Nanobody substitutions against a Thermofilum Roadblock/LAMTOR2 domain-containing protein

Target sequence: MSAPEIVEEFVVDADSLREKLMKMGVNSIVIAKNDEIKYKYPRDFNAEELVYKVKTLLYLLGQENQSFFVKPSNEVIFVFRADDALVIFAGDLDEKFEEEYSFVARLFLSEIA

Starting nanobody (both chains numbered sequentially): QLQLVESGGGLVQAGGSLRLSCTASGSITWTGWFRQGPGKEREFVAVIIWKSGSKYYVDSVKGRFTISRDNAKNTLYLQMNSLKSEDTAVYYCAAESRRDRLYTYWGKGTRVTVSS

Here is the predicted structure of the unmutated complex.
């Protein structure tokens, strides 16, 4: 089953990309590069703990894909890897938006890198 | 290895139109156009999400540019209308390969020059 077709125009900056992700069910966002948190939302979110949990899952599962979904609890987590960066979206995610999440993750990373 | 081949760039008067093409050698998840103007960083222009057909545009090209695809030819198009001098740039086709999603693949670029 494919996602609904969308035609949108938007400003490319971190705030606009966050708003778009929220409309697609994302409640929290973490971007880490070189083991440093470069972006997190919400502002008081424990991003370090989430990054640690994701890295532990990657190690234990031997996951090699650039991106994937996991559901460790009630929330769904989308993980995207590029070079030495890790992008994590968590919330009420819909797998039909996988390609959109991947594109937005790439664009978000270029905006804050 | 995904290969992307662009064509269609050239010199055009302000207010004019150009159509860019990009042919991909393999299966893709998203594909789109980025551009780099003189002395500027590369910026997003437009994308199409392959599975859903969803299209996204940067605000500055609203109503002027249209992205489309021909699935049978594995070809992406950018119709650029009402061109402005600010649209002068090297335009790059970009895509994520469905089979190797570690990288964004880029074409060599095609130059668009909009004269006043």
């Amino acid at each position: 089953m494919s996602a609904p077709e969308i035609v949108e125009e938007f400003v490319v900056d971190a705030d606009s990309l966050r708003e778009k992700l929220m409309k697609m069910g994302v409640n929290s966002i973490v971007i880490a590069k070189n083991d440093e948190i470069k972006y997190k939302y919400p502002r008081d979110f424990n991003a370090e703990e989430l990054v640690y949990k994701v890295k532990t899952l990657l190690y234990l599962l031997g996951q090699e894909n650039q991106s994937f979904f996991v559901k460790p609890s009630n929330e769904v987590i989308f993980v995207f890897r590029a070079d030495d960066a890790l992008v994590i979206f968590a919330g009420d995610l819909d797998e039909k938006f996988e390609e959109e999440y991947s594109f937005v993750a790439r664009l978000f990373l270029s905006e804050i890198a | 290895q995904l290969q992307l081949v662009e064509s269609g760039g050239g010199l055009v008067q302000a207010g004019g139109s150009l159509r860019l093409s990009c042919t991909a050698s393999g299966s893709i998840t998203w594909t789109g156009w980025f551009r780099q103007g003189p002395g500027k960083e590369r910026e997003f222009v437009a994308v199409i999400i392959w599975k859903s057909g969803s299209k996204y545009y940067v605000d500055s090209v609203k109503g002027r540019f249209t992205i489309s695809r021909d699935n049978a030819k594995n070809t992406l198009y950018l119709q650029m209308n009402s061109l402005k001098s600010e649209d002068t740039a090297v335009y790059y086709c970009a895509a994520e390969s469905r089979r190797d999603r570690l990288y964004t693949y880029w074409g060599k670029g095609t130059r668009v020059t909009v004269s006043s």

All structures and binding outcomes were computed, not measured.

Mutant 1. Ser52Asp in the nanobody sharply lowered predicted affinity relative to the start, the initial working design. The serine had touched target Ala3 and hydrogen-bonded to Glu100 on a target helix. The mutant had no reliable pose, but aspartate probably replaced that bond with repulsion between two carboxylates.

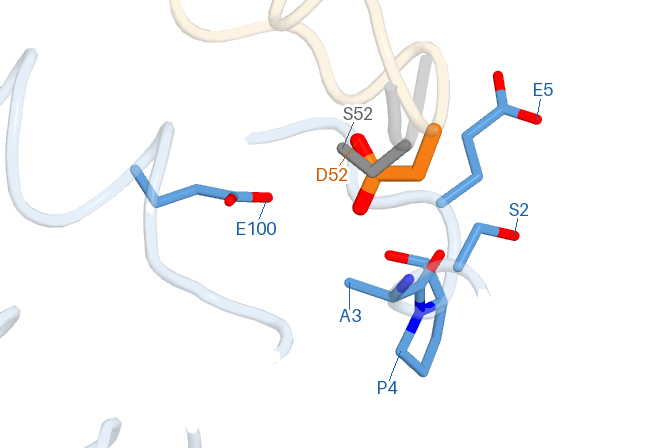
Ser52Asp (old side chain gray, new orange) overlaid on the earlier pose, with target Ala3, Glu5 and Glu100 in blue. Throughout, dashed lines are the polar contacts of just the one model drawn; some don't hold up in repeat predictions, and the text doesn't count them.

Mutant 2. Ser52Gly/Ser54Val/Tyr56Phe scored far below the working design. Each substitution removed a hydrogen-bonding hydroxyl: Ser52 had bonded to target Glu100, Ser54 to the backbone of target Pro4 and Ile6, and Tyr56 to target Lys20. The new contacts were uncertain, and the cost could not be assigned to any one loss.

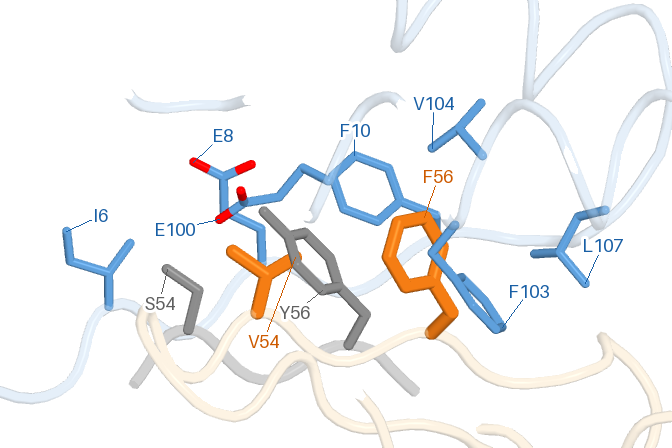
Tyr56Phe and Ser54Val near target Ile6, Phe10 and Glu100.

Mutant 3. Lys51Ser/Glu96Gln/Arg98Leu was strongly disfavored by the calculation. Lys51 had met target Glu99 through packing and a backbone hydrogen bond, Arg98 had formed a salt bridge with it, and Glu96 had bonded to target Ser102. No dependable complex emerged, possibly because two positive charges were removed beside an acidic helix.

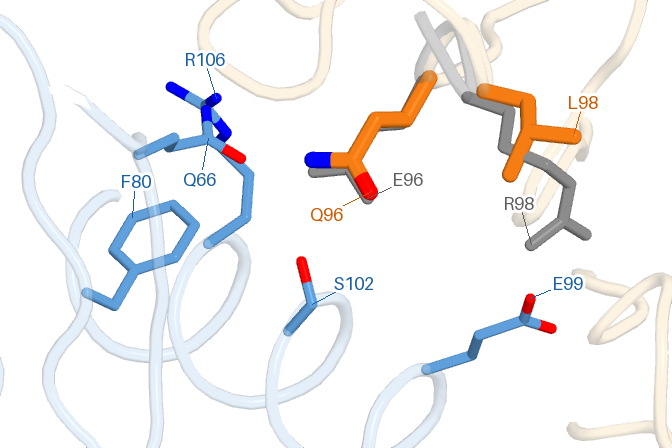
Glu96Gln and Arg98Leu on the earlier pose, near target Glu99 and Ser102.

Mutant 4. With Val47Ile/Glu96Thr, predicted affinity fell steeply. Val47 had rested against target Phe103, where an extra carbon may have caused crowding. Threonine may also have been too short to keep the bond from Glu96 to target Ser102, though the pose was too uncertain to check either idea.

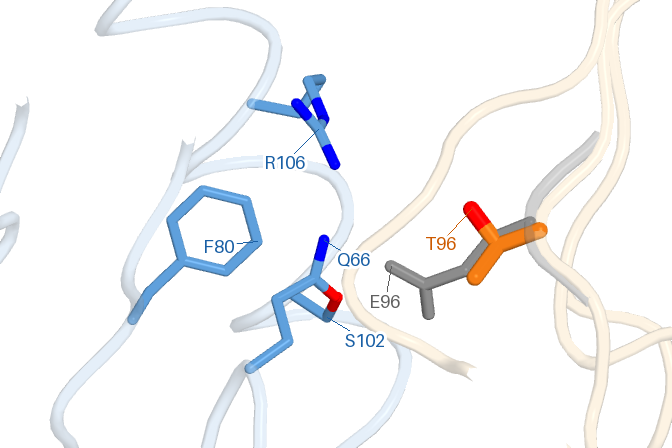
Glu96Thr on the earlier pose, near target Ser102 and Arg106.

Mutant 5. Trp50Asn/Tyr56Asn/Arg101Gln was expected to reduce affinity greatly. Trp50 had only grazed target Glu99, but Tyr56 had lain against target Ile6, Glu8, Phe10, Lys20 and Glu100, and Arg101 had paired with target Glu98. The amides could not be placed reliably; smaller and uncharged, they probably sacrificed both packing and the salt bridge.

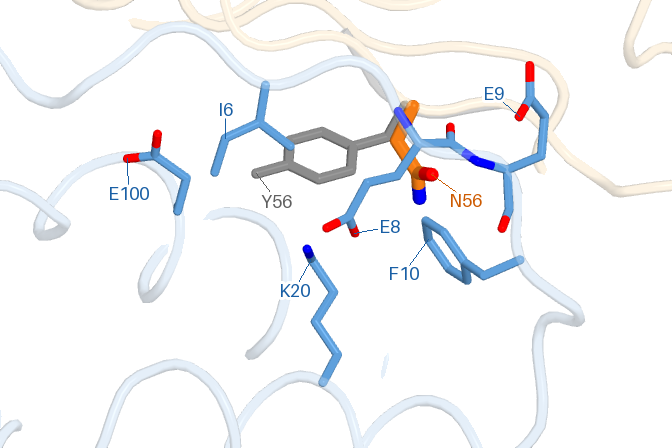
Tyr56Asn on the earlier pose, near target Phe10, Lys20 and Glu100.

Mutant 6. The calculation heavily disfavored Ile49Asn/Ser54Phe/Glu96Tyr. Ile49 had supplied a nonpolar surface against target Glu99, Glu100 and Phe103, a role poorly suited to asparagine. Bulky rings also replaced the hydrogen-bonding Ser54 and Glu96 and may not have fitted. No trustworthy pose distinguished these effects.

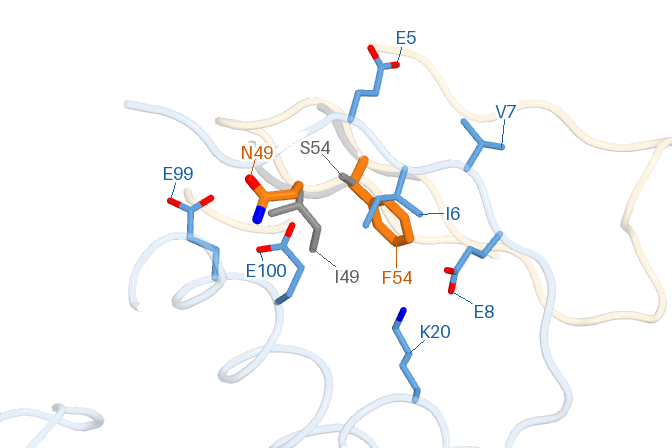
Ser54Phe and Ile49Asn on the earlier pose, near target Ile6, Glu99 and Glu100.

Mutant 7. Ser54Glu/Arg101Tyr/Leu102Gln produced a large fall in predicted affinity. Leu102 had made little contact, whereas Ser54 had bonded to the target's backbone and Arg101 to target Glu98. Adding an acid and removing a base plausibly worked against this acidic surface, although the new arrangement was unresolved.

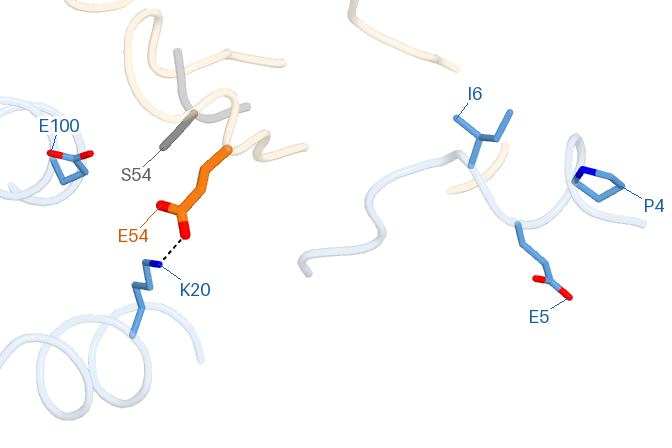
Ser54Glu near target Pro4, Glu5, Ile6 and Glu100.

Mutant 8. Tyr56Ile scored below the working design. The tyrosine had spanned the gap between the target strand carrying Glu8 and Phe10 and the helical target residues Lys20 and Glu100. Isoleucine, shorter and branched near the backbone, probably filled this space less well, but its contacts were not established.

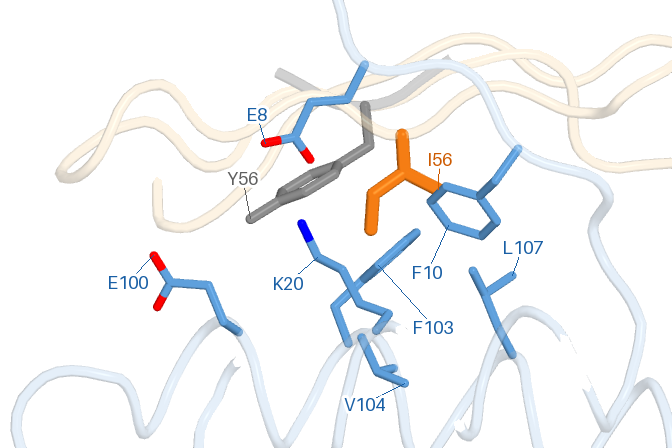
Tyr56Ile among target Glu8, Phe10, Lys20 and Glu100.

Mutant 9. Lys55Trp was expected to reduce affinity. Lys55 had paired its backbone with target Ile6 and Glu8, as neighboring strands do in a sheet, and leaned on target Val7. Tryptophan can make the same backbone bonds, so its bulk or the lost charge was the likelier cause; its placement remained doubtful.

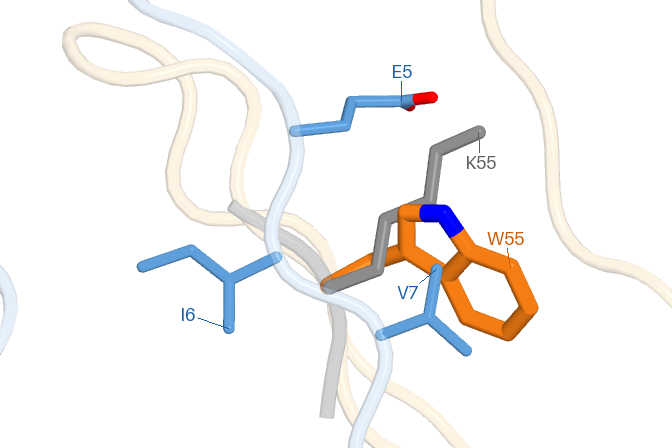
Lys55Trp beside target Glu5, Ile6 and Val7.

Mutant 10. Trp30Gln/Ser54Val/Thr104Tyr scored far lower than the working design. Trp30 had covered target Phe103 and Arg106, Thr104 had hydrogen-bonded to that arginine, and Ser54 to the target's backbone. Losing a broad ring and two small polar side chains may have disturbed both helix and strand contacts, and no convincing pose was found.

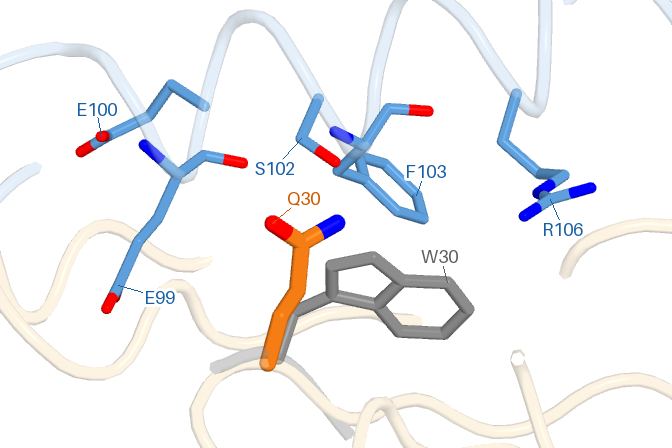
Trp30Gln on the earlier pose, near target Phe103 and Arg106.

Mutant 11. Predicted affinity dropped sharply for Ile49Lys/Lys55Leu/Glu96Ser. A charge replaced the isoleucine against target Phe103, the strand-pairing Lys55 became nonpolar, and the side chain reaching target Ser102 was shortened. Burying lysine may have been costly even near target glutamates, but the uncertain complex singled out no cause.

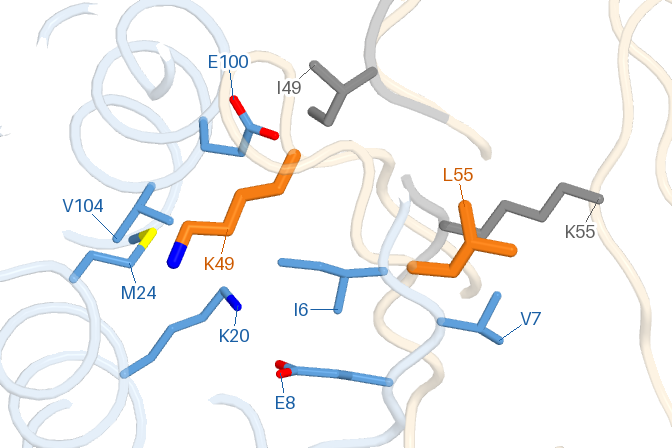
Ile49Lys and Lys55Leu on the earlier pose, near target Val7, Lys20 and Glu100.

Mutant 12. Gly53Arg was favored by the calculation and became the working design. Glycine had scarcely reached target Glu5, and arginine made no persistent contact. Elsewhere, nanobody Trp50 gained a backbone hydrogen bond to target Glu99, while nanobody Tyr56 lost its bond to target Lys20. Direct contacts did not explain the gain; long-range attraction to the acidic target or an altered loop shape may have contributed.

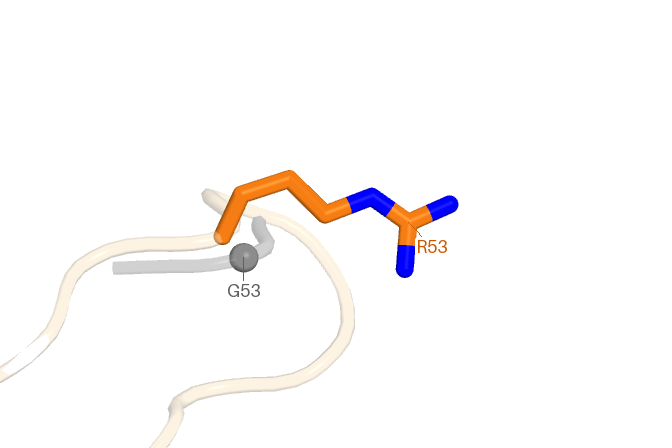
Gly53Arg, with no target residue near enough to be drawn.

Mutant 13. Glu96Arg/Thr104Ser scored far below the new working design. Glu96 had hydrogen-bonded to target Gln66 and Ser102, and Thr104 had touched target Arg106. The mutant's contacts were unclear, but the charge reversal may have repelled that arginine, while serine offered it less packing surface.

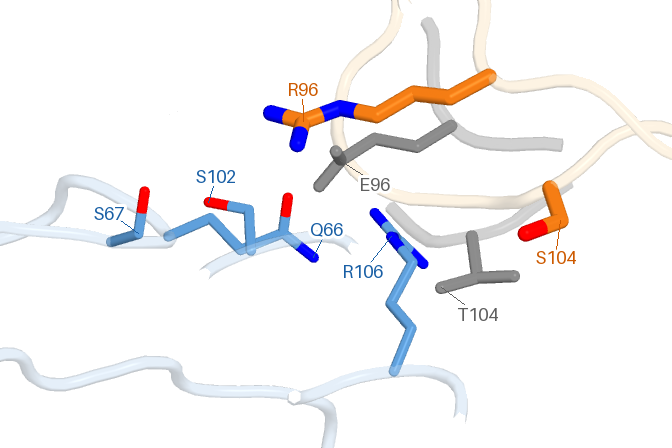
Glu96Arg and Thr104Ser near target Gln66, Ser102 and Arg106.

Mutant 14. Val47Leu caused a steep fall in predicted affinity. Valine had sat against target Phe103, and this modest enlargement alone left no credible pose. Together with the isoleucine-containing mutant 4, the result suggested a tight site where size mattered as much as hydrophobicity.

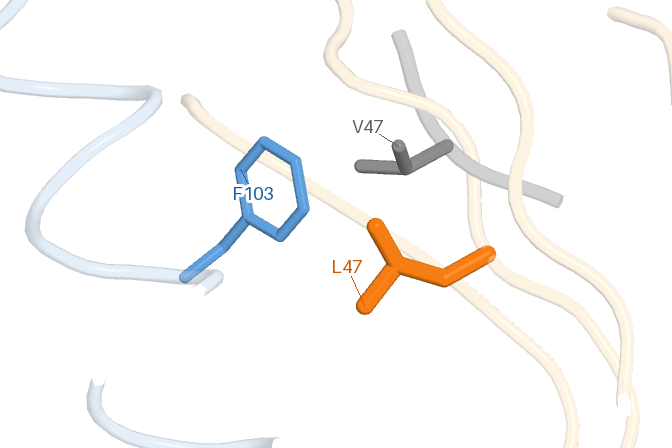
Val47Leu beside target Phe103.

Mutant 15. Ser52Thr/Leu102Asn was expected to enhance affinity, and both substitutions were kept. Thr52 preserved the hydrogen bond to target Glu100 and added packing against it, consistent with its extra methyl group. Leu102 had only brushed the target loop from Glu64 to Gln66, whereas Asn102 hydrogen-bonded to target Gln66, so either substitution could have helped. Nanobody Lys51 gained a salt bridge to target Glu98, and nanobody Tyr56 packed against target Glu100, while nanobody Trp30 and Ile49 lost contact with target Ser102 and Phe103, respectively.

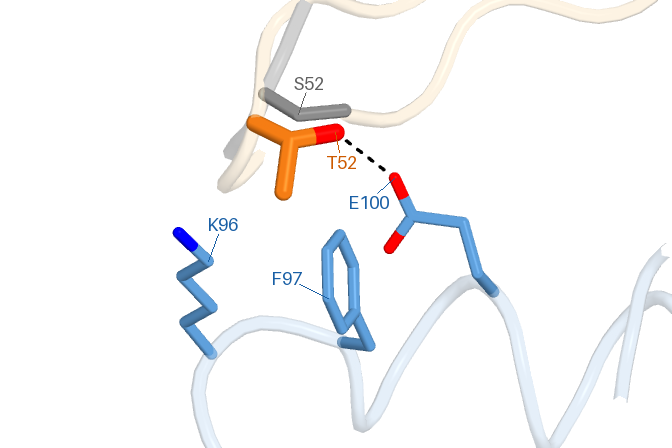
Ser52Thr near target Lys96, Phe97 and Glu100.

Mutant 16. Val47Pro/Ile49Trp/Asn102Arg was disfavored by a wide margin in the calculation. Val47 had packed against target Phe103, Ile49 against target Glu99 and Glu100, and Asn102 had bonded to target Gln66. Proline may have distorted the nanobody strand and tryptophan crowded the target helix, though no reliable structure showed this.

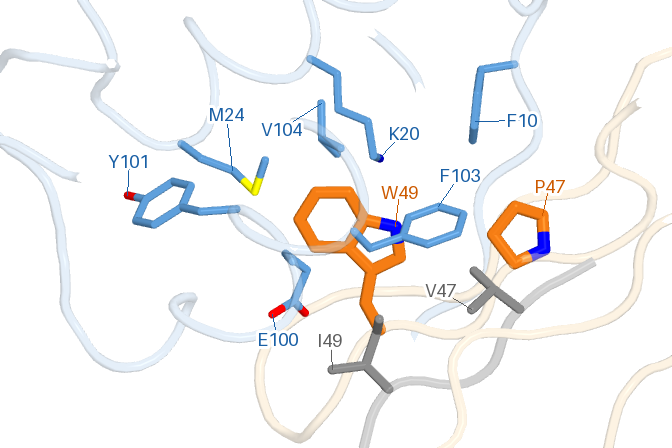
Ile49Trp and Val47Pro on the earlier pose, near target Phe10, Glu100 and Phe103.

Mutant 17. With Lys55Arg/Tyr56Met/Thr104Asp, predicted affinity rose, and all three substitutions were retained. Arg55 kept the backbone pairing with target Ile6 and Glu8 and added a salt bridge to target Glu5. Flexible Met56 still packed against target Phe10 and Lys20, but no longer against Glu8 and Glu100. At target Arg106, Asp104 kept the packing and turned a hydrogen bond into a salt bridge. Elsewhere, nanobody Phe34 shifted from target Leu107 to Phe103, and nanobody Ser54 and Tyr103 gained bonds to target Glu100 and Gln66, respectively; the bonds acquired earlier by nanobody Trp50 and Lys51 were lost. The new charge pairs plausibly helped, but no substitution was tested alone.

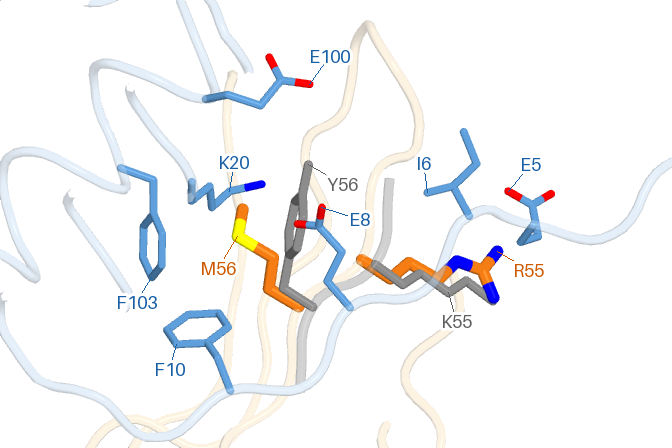
Tyr56Met and Lys55Arg near target Glu5, Glu8, Phe10 and Lys20.

The best design was mutant 17, carrying Ser52Thr/Gly53Arg/Lys55Arg/Tyr56Met/Leu102Asn/Thr104Asp. It scored far above the start, and its interface was predicted with moderate confidence.

Final nanobody: QLQLVESGGGLVQAGGSLRLSCTASGSITWTGWFRQGPGKEREFVAVIIWKTRSRMYVDSVKGRFTISRDNAKNTLYLQMNSLKSEDTAVYYCAAESRRDRNYDYWGKGTRVTVSS

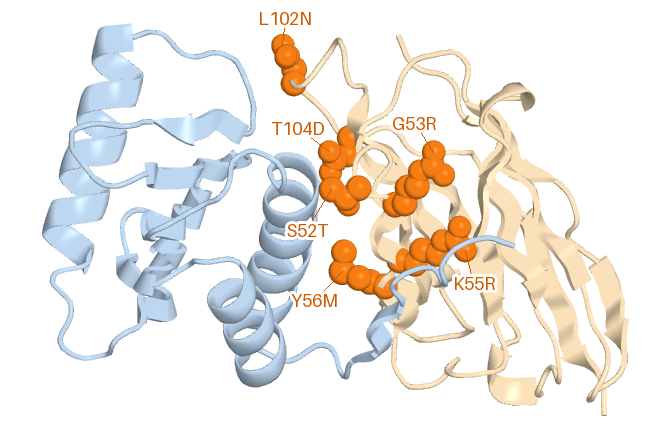
The final complex, with the target pale blue, the nanobody pale orange and side chains differing from the start as orange spheres.

Overall, the predictions favored a binder that paired the backbone of residues 55, 57 and 59 with target Ile6, Glu8 and Phe10, and surrounded target Phe103 with nonpolar Trp30, Phe34, Phe44 and a compact Val47. Alongside these, nanobody Ile49 lay on the target helix, and position 56 appeared to need a side chain long enough to reach target Phe10 and Lys20, such as tyrosine or methionine.

Around this core, the favored designs offered small hydroxyl side chains at 52 and 54 to target Glu100, arginines at 55, 98 and 101 to target Glu5, Glu99 and Glu98, and acids at 96 and 104 to target Arg106. They also made backbone bonds to target Gln66, and arginine at 53 helped without a lasting contact. The predictions argued most directly against aspartate at 52, leucine at 47, tryptophan at 55 and isoleucine at 56. Less certainly, since those substitutions came in groups, they disfavored making positions 30 and 49 polar, replacing Glu96, or removing positive charges that faced the target's glutamates.